# Fitting a minibinder to a nucleotidyl transferase domain

The surface this binder covers runs from an acidic loop, across exposed β-strands and a neighboring hydrophobic patch, to one face of a helix. It belongs to a polymerase nucleotidyl transferase domain-containing protein from a Deltaproteobacteria bacterium.

Target sequence: MAEPKSEMVERRRGKVAPRDLRIAREFSASLAGHYDRSLFEVTFFGSRARGEGDEESDLDLFVALHQDDPGREVEATALRLACDLTLKHGVLVSALVADRAFLTSHEGYSLLETIEEDGIPL

Starting minibinder, 83 residues: MRRKRLLKRIVRKFARQLEFRAETSHTKKKYRRYARKLLRIADDSDDDDDDDDIDRVLEIIYELEEDFPDLADNFERLLSALR

Computed backbone of the complex, before any changes:
Amino acid sequence: MAEPKSEMVERRRGKVAPRDLRIAREFSASLAGHYDRSLFEVTFFGSRARGEGDEESDLDLFVALHQDDPGREVEATALRLACDLTLKHGVLVSALVADRAFLTSHEGYSLLETIEEDGIPL
Amino acid sequence: MRRKRLLKRIVRKFARQLEFRAETSHTKKKYRRYARKLLRIADDSDDDDDDDDIDRVLEIIYELEEDFPDLADNFERLLSALR
């Protein structure tokens, strides 16, 4: 009895397109090719993650870093990967990257609350 | 019309990235000013001037290229795909 939680979540919400989830997972896997998985978490959020999006909706991704990124090197890599996926799949992939310093000083920021409430962890 | 809506989405994405970067930057005022310019372009776009809007966005990208060339390069690539 080991039905994956992601499969159950998809069933319950009933509206998340499998292609959108595959694109979101492709982003997370690509980032893991550059950085150890323990250094970041990727969350798929926004209207597509809520099953409320359409073909013109952005595919929104949030990257939380477990360390500071003062040179913005991880951010730059994530943004380049999102652009590559946009061009590859024809869906506008939007990534926001927050390092540890931002996350600890902005707890309760409205965007972070939205991601916590509606997001699908990858 | 689909191209115009896609342009608006790309421009708003760029503005969101600038606003988010402003939250972690000493130059918050600069990034917020450019984000407002981008949002005004997206909100004021007329049907027949996509190339003019693209040129205005590219001018902003050029002015910010020294500060974050990664974002500038990415959005320039996206805008070029619209043409």

All structures here are predicted, and every outcome is calculated from those models rather than measured.

Binder helix 1 makes the longer contact. Its Arg5 and Arg9 meet target Glu56 in the acidic loop, its Lys13, Arg16 and Gln17 cross the strands, and its Phe20 lies on the hydrophobic patch. At the far end, binder Arg21 and Thr24 reach target Arg72. Binder helix 4 sets Asp70, Asn74, Arg77 and Leu78 against the target helix, from Ala76 to Leu87.

## 1. p.Ser25Tyr and p.Arg77Pro

With p.Ser25Tyr and p.Arg77Pro, predicted affinity falls far below that of the starting design. Tyr25, in a binder loop, gains packing and a hydrogen bond with target Arg72, but Pro77 gives up the salt bridge to target Asp84 and only grazes Cys83. Proline lacks the amide hydrogen a helix needs, making it the likelier culprit, though the mutations are not separated.

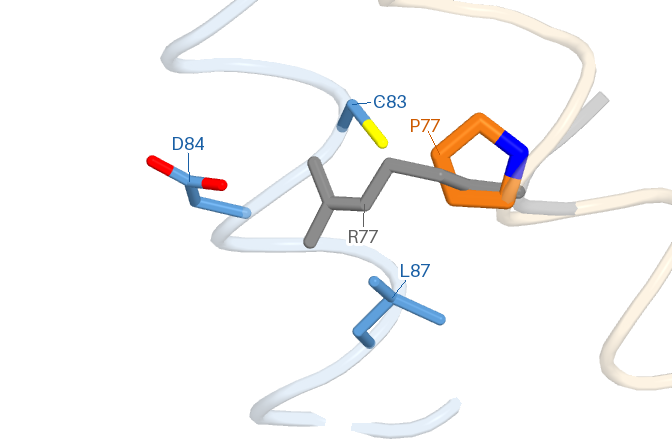
The p.Arg77Pro site, with the old side chain in gray, the new one in orange, and target Cys83, Asp84 and Leu87 in blue. In every panel, a dashed line is a polar contact in that particular model; the discussion ignores those that don't recur across predictions.

## 2. p.Phe20Thr and p.Glu23Asp

The pair p.Phe20Thr and p.Glu23Asp is predicted to be roughly neutral and is not kept. Thr20 leaves the hydrophobic patch, making a backbone hydrogen bond to target Arg72 instead, and Asp23 loses target Phe102 and Tyr109. New contacts may compensate: binder Lys13 engages target Asp58 and Ser94, and binder Gln17 settles against target Leu79.

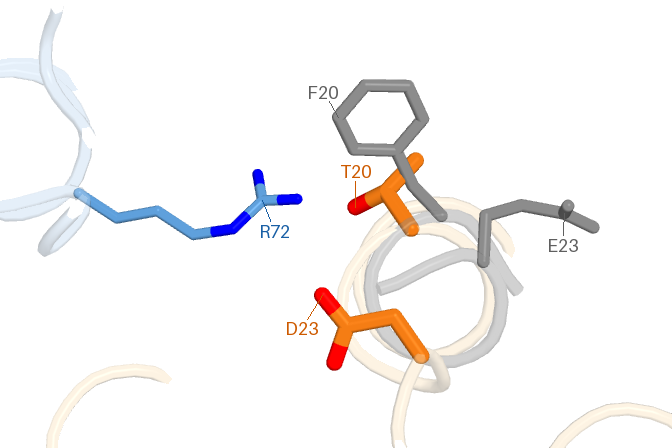
Mutations p.Phe20Thr and p.Glu23Asp near target Arg72, with the old binder superimposed on the new pose.

## 3. p.Arg16Ala and p.Gln17Asn

Combining p.Arg16Ala with p.Gln17Asn gives a variant that ranks lower than the start. Ala16 cannot keep the salt bridges to target Asp58 and Asp60, although binder Lys13 picks up the former. Asn17, a methylene shorter than glutamine, loses the hydrogen bond to the backbone of target Ala95. Either loss could contribute.

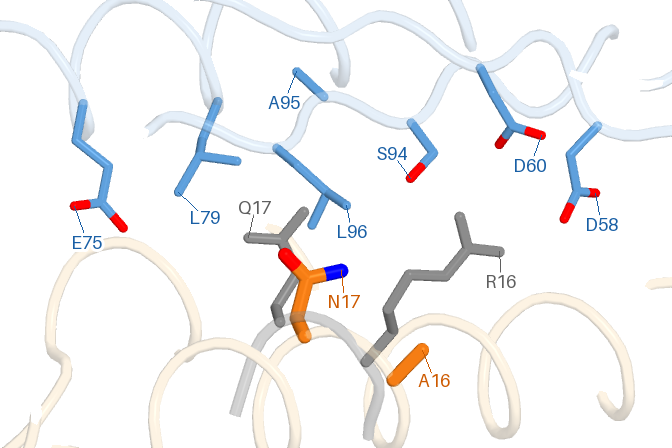
Mutations p.Gln17Asn and p.Arg16Ala, with target residues including Asp58, Asp60 and Ala95.

## 4. p.Arg9Phe and p.Phe20Thr

Together, p.Arg9Phe and p.Phe20Thr are strongly disfavored by the calculation. The binder can no longer be placed reliably, so there are no new contacts to read. Since Thr20 is tolerated in variant 2, suspicion falls on losing binder Arg9, which hydrogen-bonds to the backbone of target Glu56 and rests on Leu92.

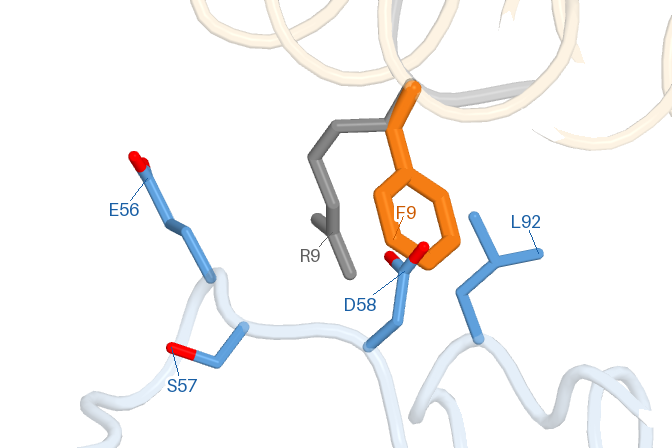
Mutation p.Arg9Phe, overlaid on the earlier design's pose beside target Glu56, Ser57, Asp58 and Leu92.

## 5. p.Asp70Ser and p.Leu78Ala

Introducing p.Asp70Ser and p.Leu78Ala makes predicted affinity fall sharply, again without a trustworthy binding geometry. In the starting design, Asp70 lies against target Ala76, and Leu78 covers target Cys83, Thr86 and Leu87. Trimming both plausibly leaves helix 4 too little surface to hold the target helix.

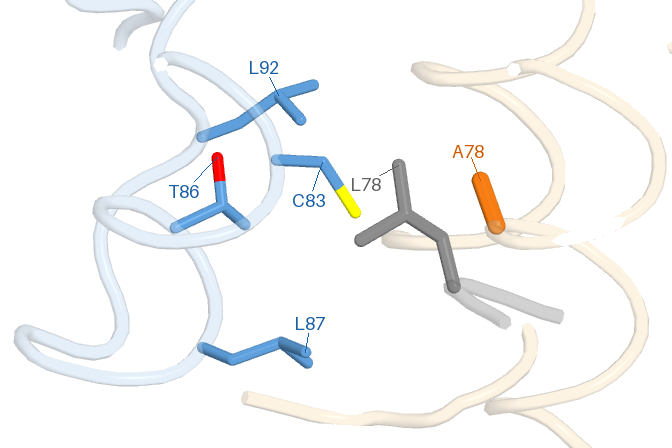
The p.Leu78Ala site with target Cys83, Thr86, Leu87 and Leu92.

## 6. p.Arg9Tyr and p.Phe20Met

The variant carrying p.Arg9Tyr and p.Phe20Met ranks far lower than the start, and its placement is too uncertain to interpret. Methionine keeps binder position 20 hydrophobic, whereas tyrosine removes a positive charge beside the target's acidic loop. The resemblance to variant 4 points to binder Arg9 without proving the case.

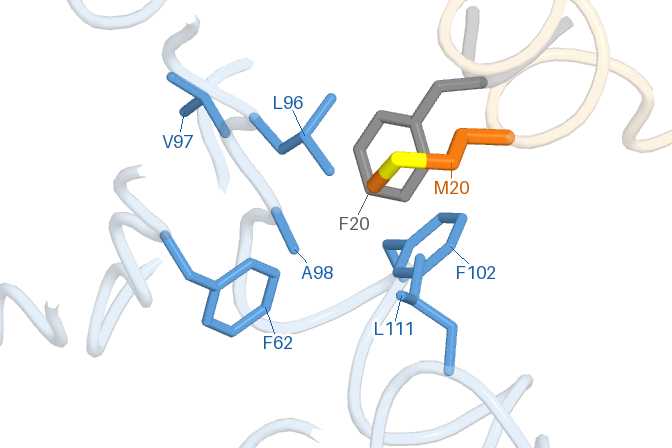
Mutation p.Phe20Met among target Phe62, Leu96, Val97, Ala98, Phe102 and Leu111.

## 7. p.Arg77Asn and p.Leu78Met

On helix 4, p.Arg77Asn with p.Leu78Met is predicted to be strongly deleterious. Asn77 loses the salt bridge to target Asp84, and Met78 keeps target Cys83 but lets go of Thr86 and Leu87. Several contacts elsewhere also disappear. This stretch appears to depend on charge, side-chain shape or both.

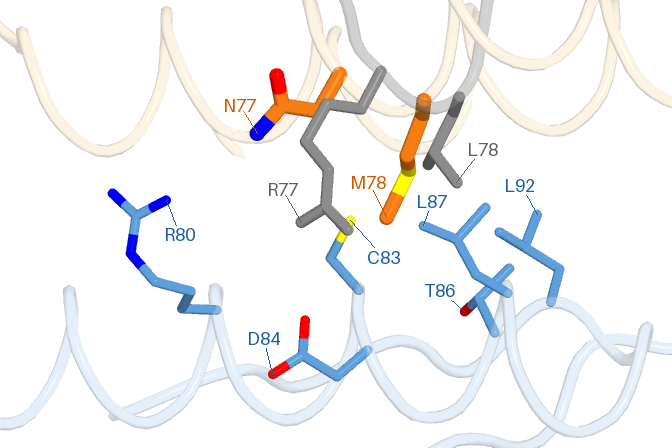
Mutations p.Leu78Met and p.Arg77Asn opposite target residues including Cys83, Asp84, Thr86 and Leu87.

## 8. p.Gln17Tyr and p.Arg21Tyr

When p.Gln17Tyr and p.Arg21Tyr are made together, predicted affinity falls. Locally both look comfortable: Tyr17 keeps the bond to target Ala95 and adds one to Ser94, while Tyr21 hydrogen-bonds to target Glu75 and the Val97 backbone. The cost may lie in the lost salt bridge to target Glu75, or in binder Lys13 leaving target Leu92 and Val93 for Asp58 and Asp60.

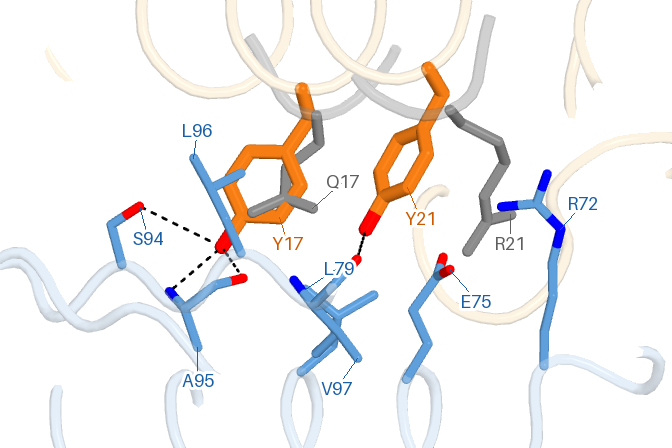
Mutations p.Gln17Tyr and p.Arg21Tyr, with target residues including Glu75, Ser94, Ala95 and Val97.

## 9. p.Phe20Trp and p.Glu76Arg

With p.Phe20Trp and p.Glu76Arg, predicted affinity rises, and this becomes the best design so far. Trp20 retains target Leu96, Val97, Phe102 and Leu111, extends to Phe62 and Tyr109, and hydrogen-bonds to the Val97 backbone. An indole suits a hydrophobic patch beside a strand, offering both a broad ring and an NH donor. Binder Arg76 makes no persistent target contact, so tryptophan is the likelier source of the gain, though it is not tested alone.

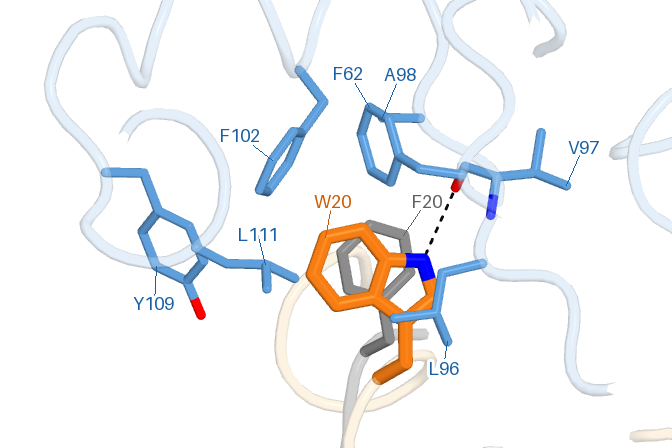
Mutation p.Phe20Trp among target Phe62, Leu96, Val97, Ala98, Phe102, Tyr109 and Leu111.

## 10. p.Gln17Arg and p.Asn74Ser

Adding p.Gln17Arg and p.Asn74Ser to variant 9 leaves predicted affinity about level, and neither is retained. Arg17 trades the backbone bond at target Ala95 for a salt bridge with Glu75. Ser74 still touches target Cys83 but loses the bond to Leu79, against which binder Leu71 now rests. These exchanges seem to cancel.

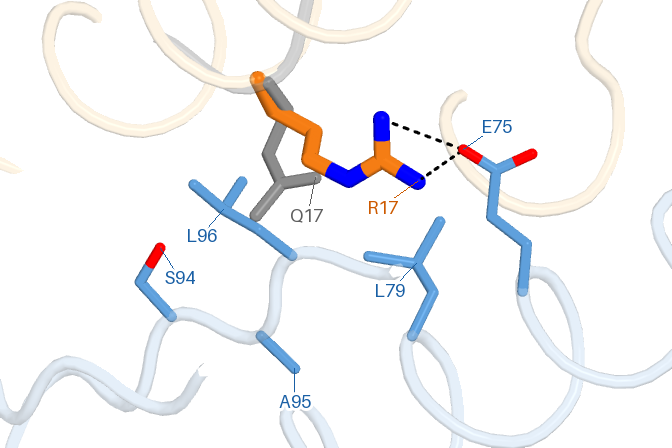
The p.Gln17Arg site with target Glu75, Leu79, Ser94, Ala95 and Leu96.

## 11. p.Arg16Val and p.Phe75Tyr

The combination of p.Arg16Val and p.Phe75Tyr is favored by the calculation over variant 9, and both are carried forward. Val16 only brushes target Leu96, while binder Lys13 takes over the salt bridges to target Asp58 and Asp60. That handover may make the arginine dispensable, but the same lysine bridges occur in variant 8, so they guarantee nothing. Binder Tyr75 has no lasting target contact, and its share is unknown.

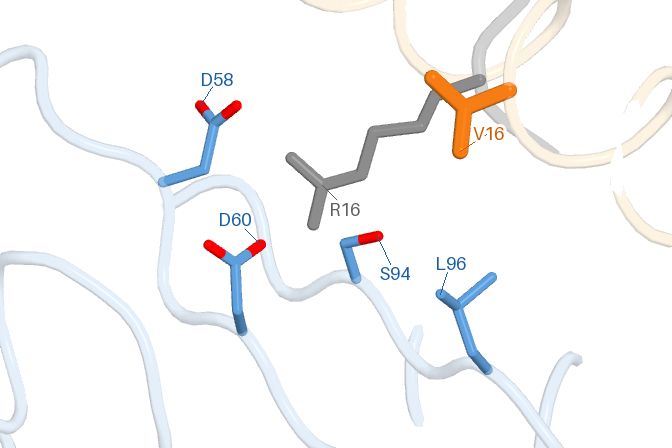
The p.Arg16Val site with target Asp58, Asp60, Ser94 and Leu96.

## 12. p.Gln17Leu and p.Arg77Lys

Against variant 11, p.Gln17Leu with p.Arg77Lys is predicted to be deleterious. Both keep their packing but lose a polar interaction: Leu17 the hydrogen bond to target Ala95, and Lys77 the salt bridge to target Asp84. Lysine preserves the charge but may lack arginine's reach. Binder Trp20 also loses touch with target Tyr109.

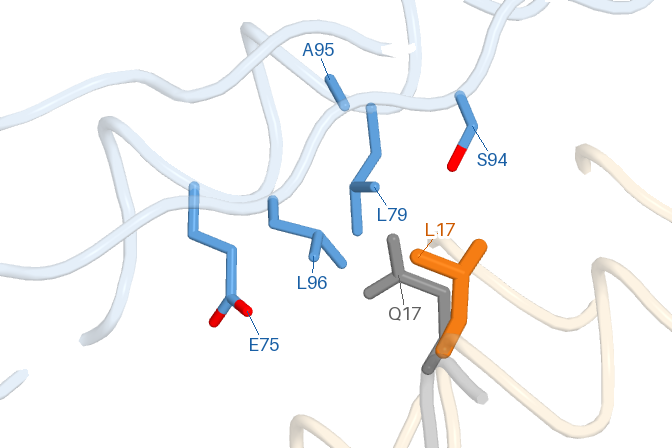
Mutation p.Gln17Leu beside target Glu75, Leu79, Ser94, Ala95 and Leu96.

## 13. p.Thr27Leu and p.Phe68Ala

The variant with p.Thr27Leu and p.Phe68Ala ranks higher than variant 11 and replaces it as the best design so far. Both positions lie in binder loops, and neither engages the target consistently before or after. The contacts do not explain this gain, though an effect on the binder's own fold is possible.

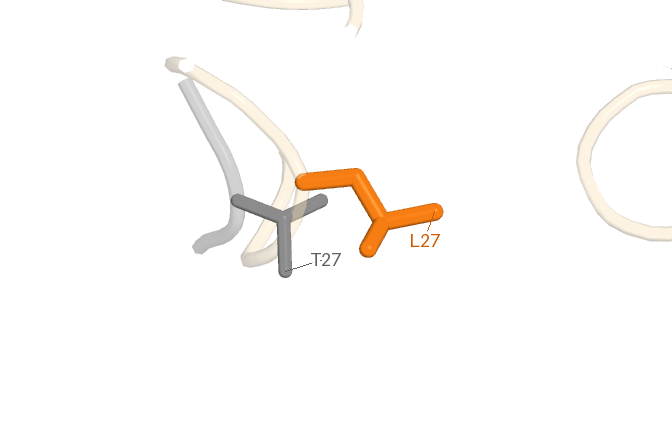
The p.Thr27Leu site, with no target residue near enough to draw.

## 14. p.Arg21Trp and p.Ser25Asn

After p.Arg21Trp and p.Ser25Asn, predicted affinity falls steeply from that of variant 13. Trp21 still lies against target Arg72 and removes a close pairing of positive charges, but it forfeits the salt bridge to target Glu75. Binder Gln17 also loses its bond to target Ala95. Asn25 remains as peripheral as the serine, so position 21 is the more probable cause.

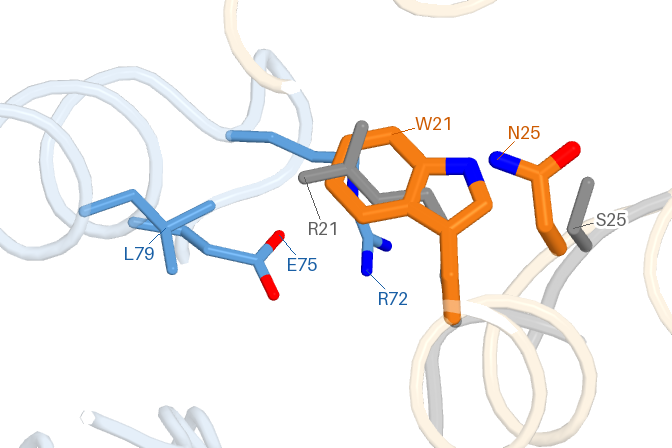
Mutations p.Arg21Trp and p.Ser25Asn with target Arg72, Glu75 and Leu79.

## 15. p.Arg9Ile and p.Arg21His

The pair p.Arg9Ile and p.Arg21His is heavily disfavored by the calculation, and the binder shifts on the target. Ile9 still touches target Glu56 but loses both the bond to its backbone and the salt bridge that Arg9 by now makes with target Asp58. His21 offers target Glu75 a hydrogen bond in place of a salt bridge. This fits a need for positive charge at either site or both.

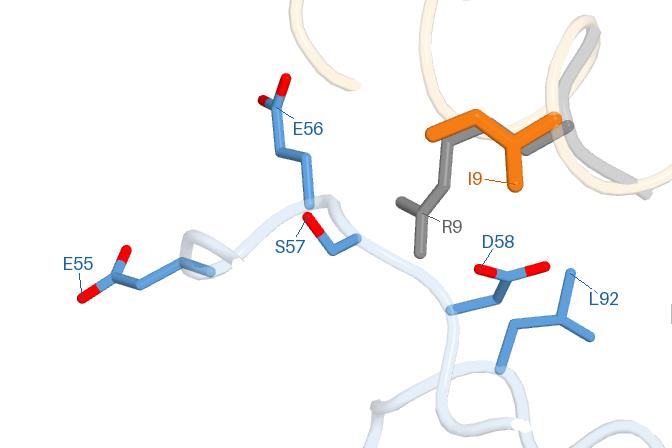
Mutation p.Arg9Ile beside target Glu55, Glu56, Ser57, Asp58 and Leu92.

## 16. p.Thr24Ser and p.Leu78Ile

Making p.Thr24Ser and p.Leu78Ile is predicted to be about neutral, so variant 13 stays. Ser24 preserves the hydrogen bonds to target Arg72 and the contact with Phe102, suggesting that threonine's methyl group matters little. Ile78 loses target Leu87 but holds Cys83 and Thr86, which apparently suffices here.

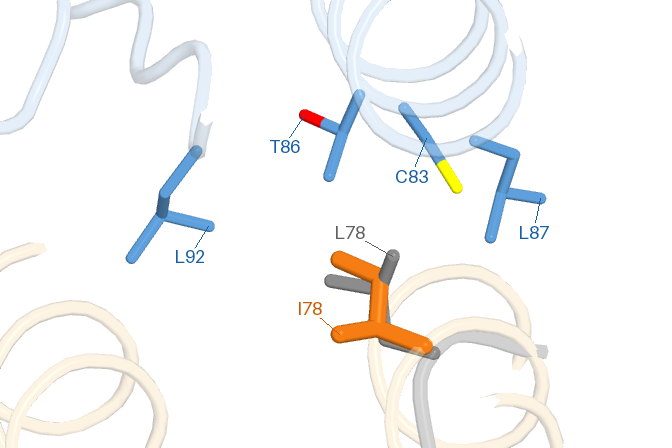
The p.Leu78Ile site with target Cys83, Thr86, Leu87 and Leu92.

## 17. p.Thr24Ser and p.Asn74Ala

Paired with p.Asn74Ala, p.Thr24Ser ranks about level with variant 13, and neither is kept. Ser24 again reproduces threonine's contacts. Ala74 loses the hydrogen bond to the backbone of target Leu79, but binder Asp70 and Leu71 close in on that leucine, perhaps making up the difference.

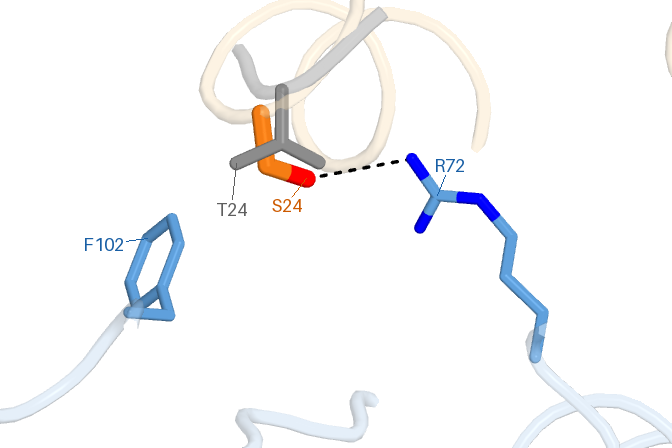
Mutation p.Thr24Ser with target Arg72 and Phe102.

## 18. p.Arg5Tyr and p.Asn74Leu

With p.Arg5Tyr and p.Asn74Leu, the design ranks lower than variant 13. Tyr5 loses the salt bridge to target Glu56, and Leu74 sits against target Leu79 and Cys83 without a hydrogen bond. Variants 10 and 17 tolerate losing that bond, so the missing charge or leucine's bulk is a better explanation. Binder Arg77 and Leu78 also come away from target Leu87.

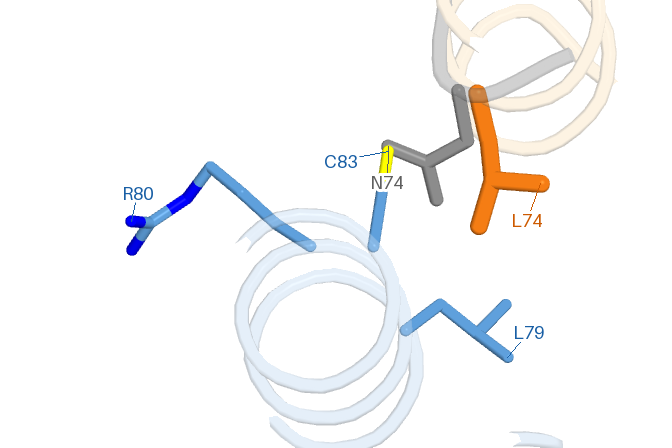
The p.Asn74Leu site with target Leu79, Arg80 and Cys83.

## The resulting design

Variant 13 is the overall best and ranks far higher than the start, with a confidently predicted interface. It carries p.Arg16Val, p.Phe20Trp, p.Thr27Leu, p.Phe68Ala, p.Phe75Tyr and p.Glu76Arg.

Final sequence: MRRKRLLKRIVRKFAVQLEWRAETSHLKKKYRRYARKLLRIADDSDDDDDDDDIDRVLEIIYELEEDAPDLADNYRRLLSALR

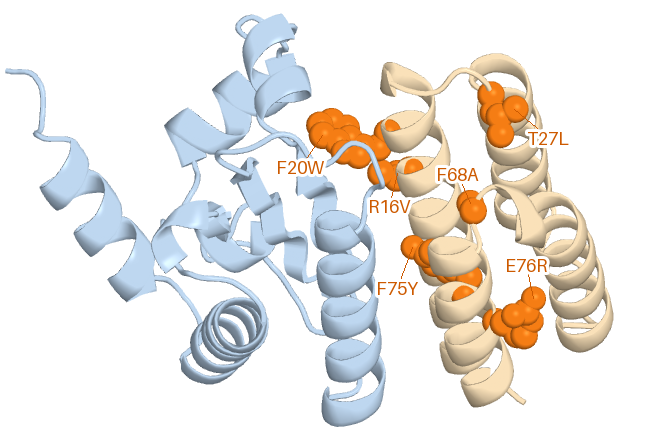
The final complex, with the target in pale blue, the binder in pale orange, and side chains that differ from the start as orange spheres.

## What this target wants from a binder

Because the mutations come in pairs, preferences at single positions are inferences. Along binder helix 1, the predictions favor positive charges matched to target carboxylates: Arg5 and Arg9 at the Glu56 loop, Lys13 at target Asp58 and Asp60, and Arg21 at target Glu75. They favor tryptophan at position 20, covering the hydrophobic patch while bonding to the strand backbone. Position 17 suits a long polar side chain, glutamine or arginine, and position 24 a small hydroxyl. Position 16 need not be charged.

On binder helix 4, the predictions favor Arg77 opposite target Asp84 and a branched aliphatic residue, leucine or isoleucine, at 78. Position 74 accepts asparagine or something smaller. Changes away from the interface are worth trying too, as the loop pair at 27 and 68 shows.

The calculation disfavors variants that replace the binder's arginines at 5, 9, 21 or 77, put proline into helix 4, or trim positions 70 and 78 together. In particular, it argues against trading those well-placed arginines for aromatic rings, even where the ring makes plausible contacts of its own.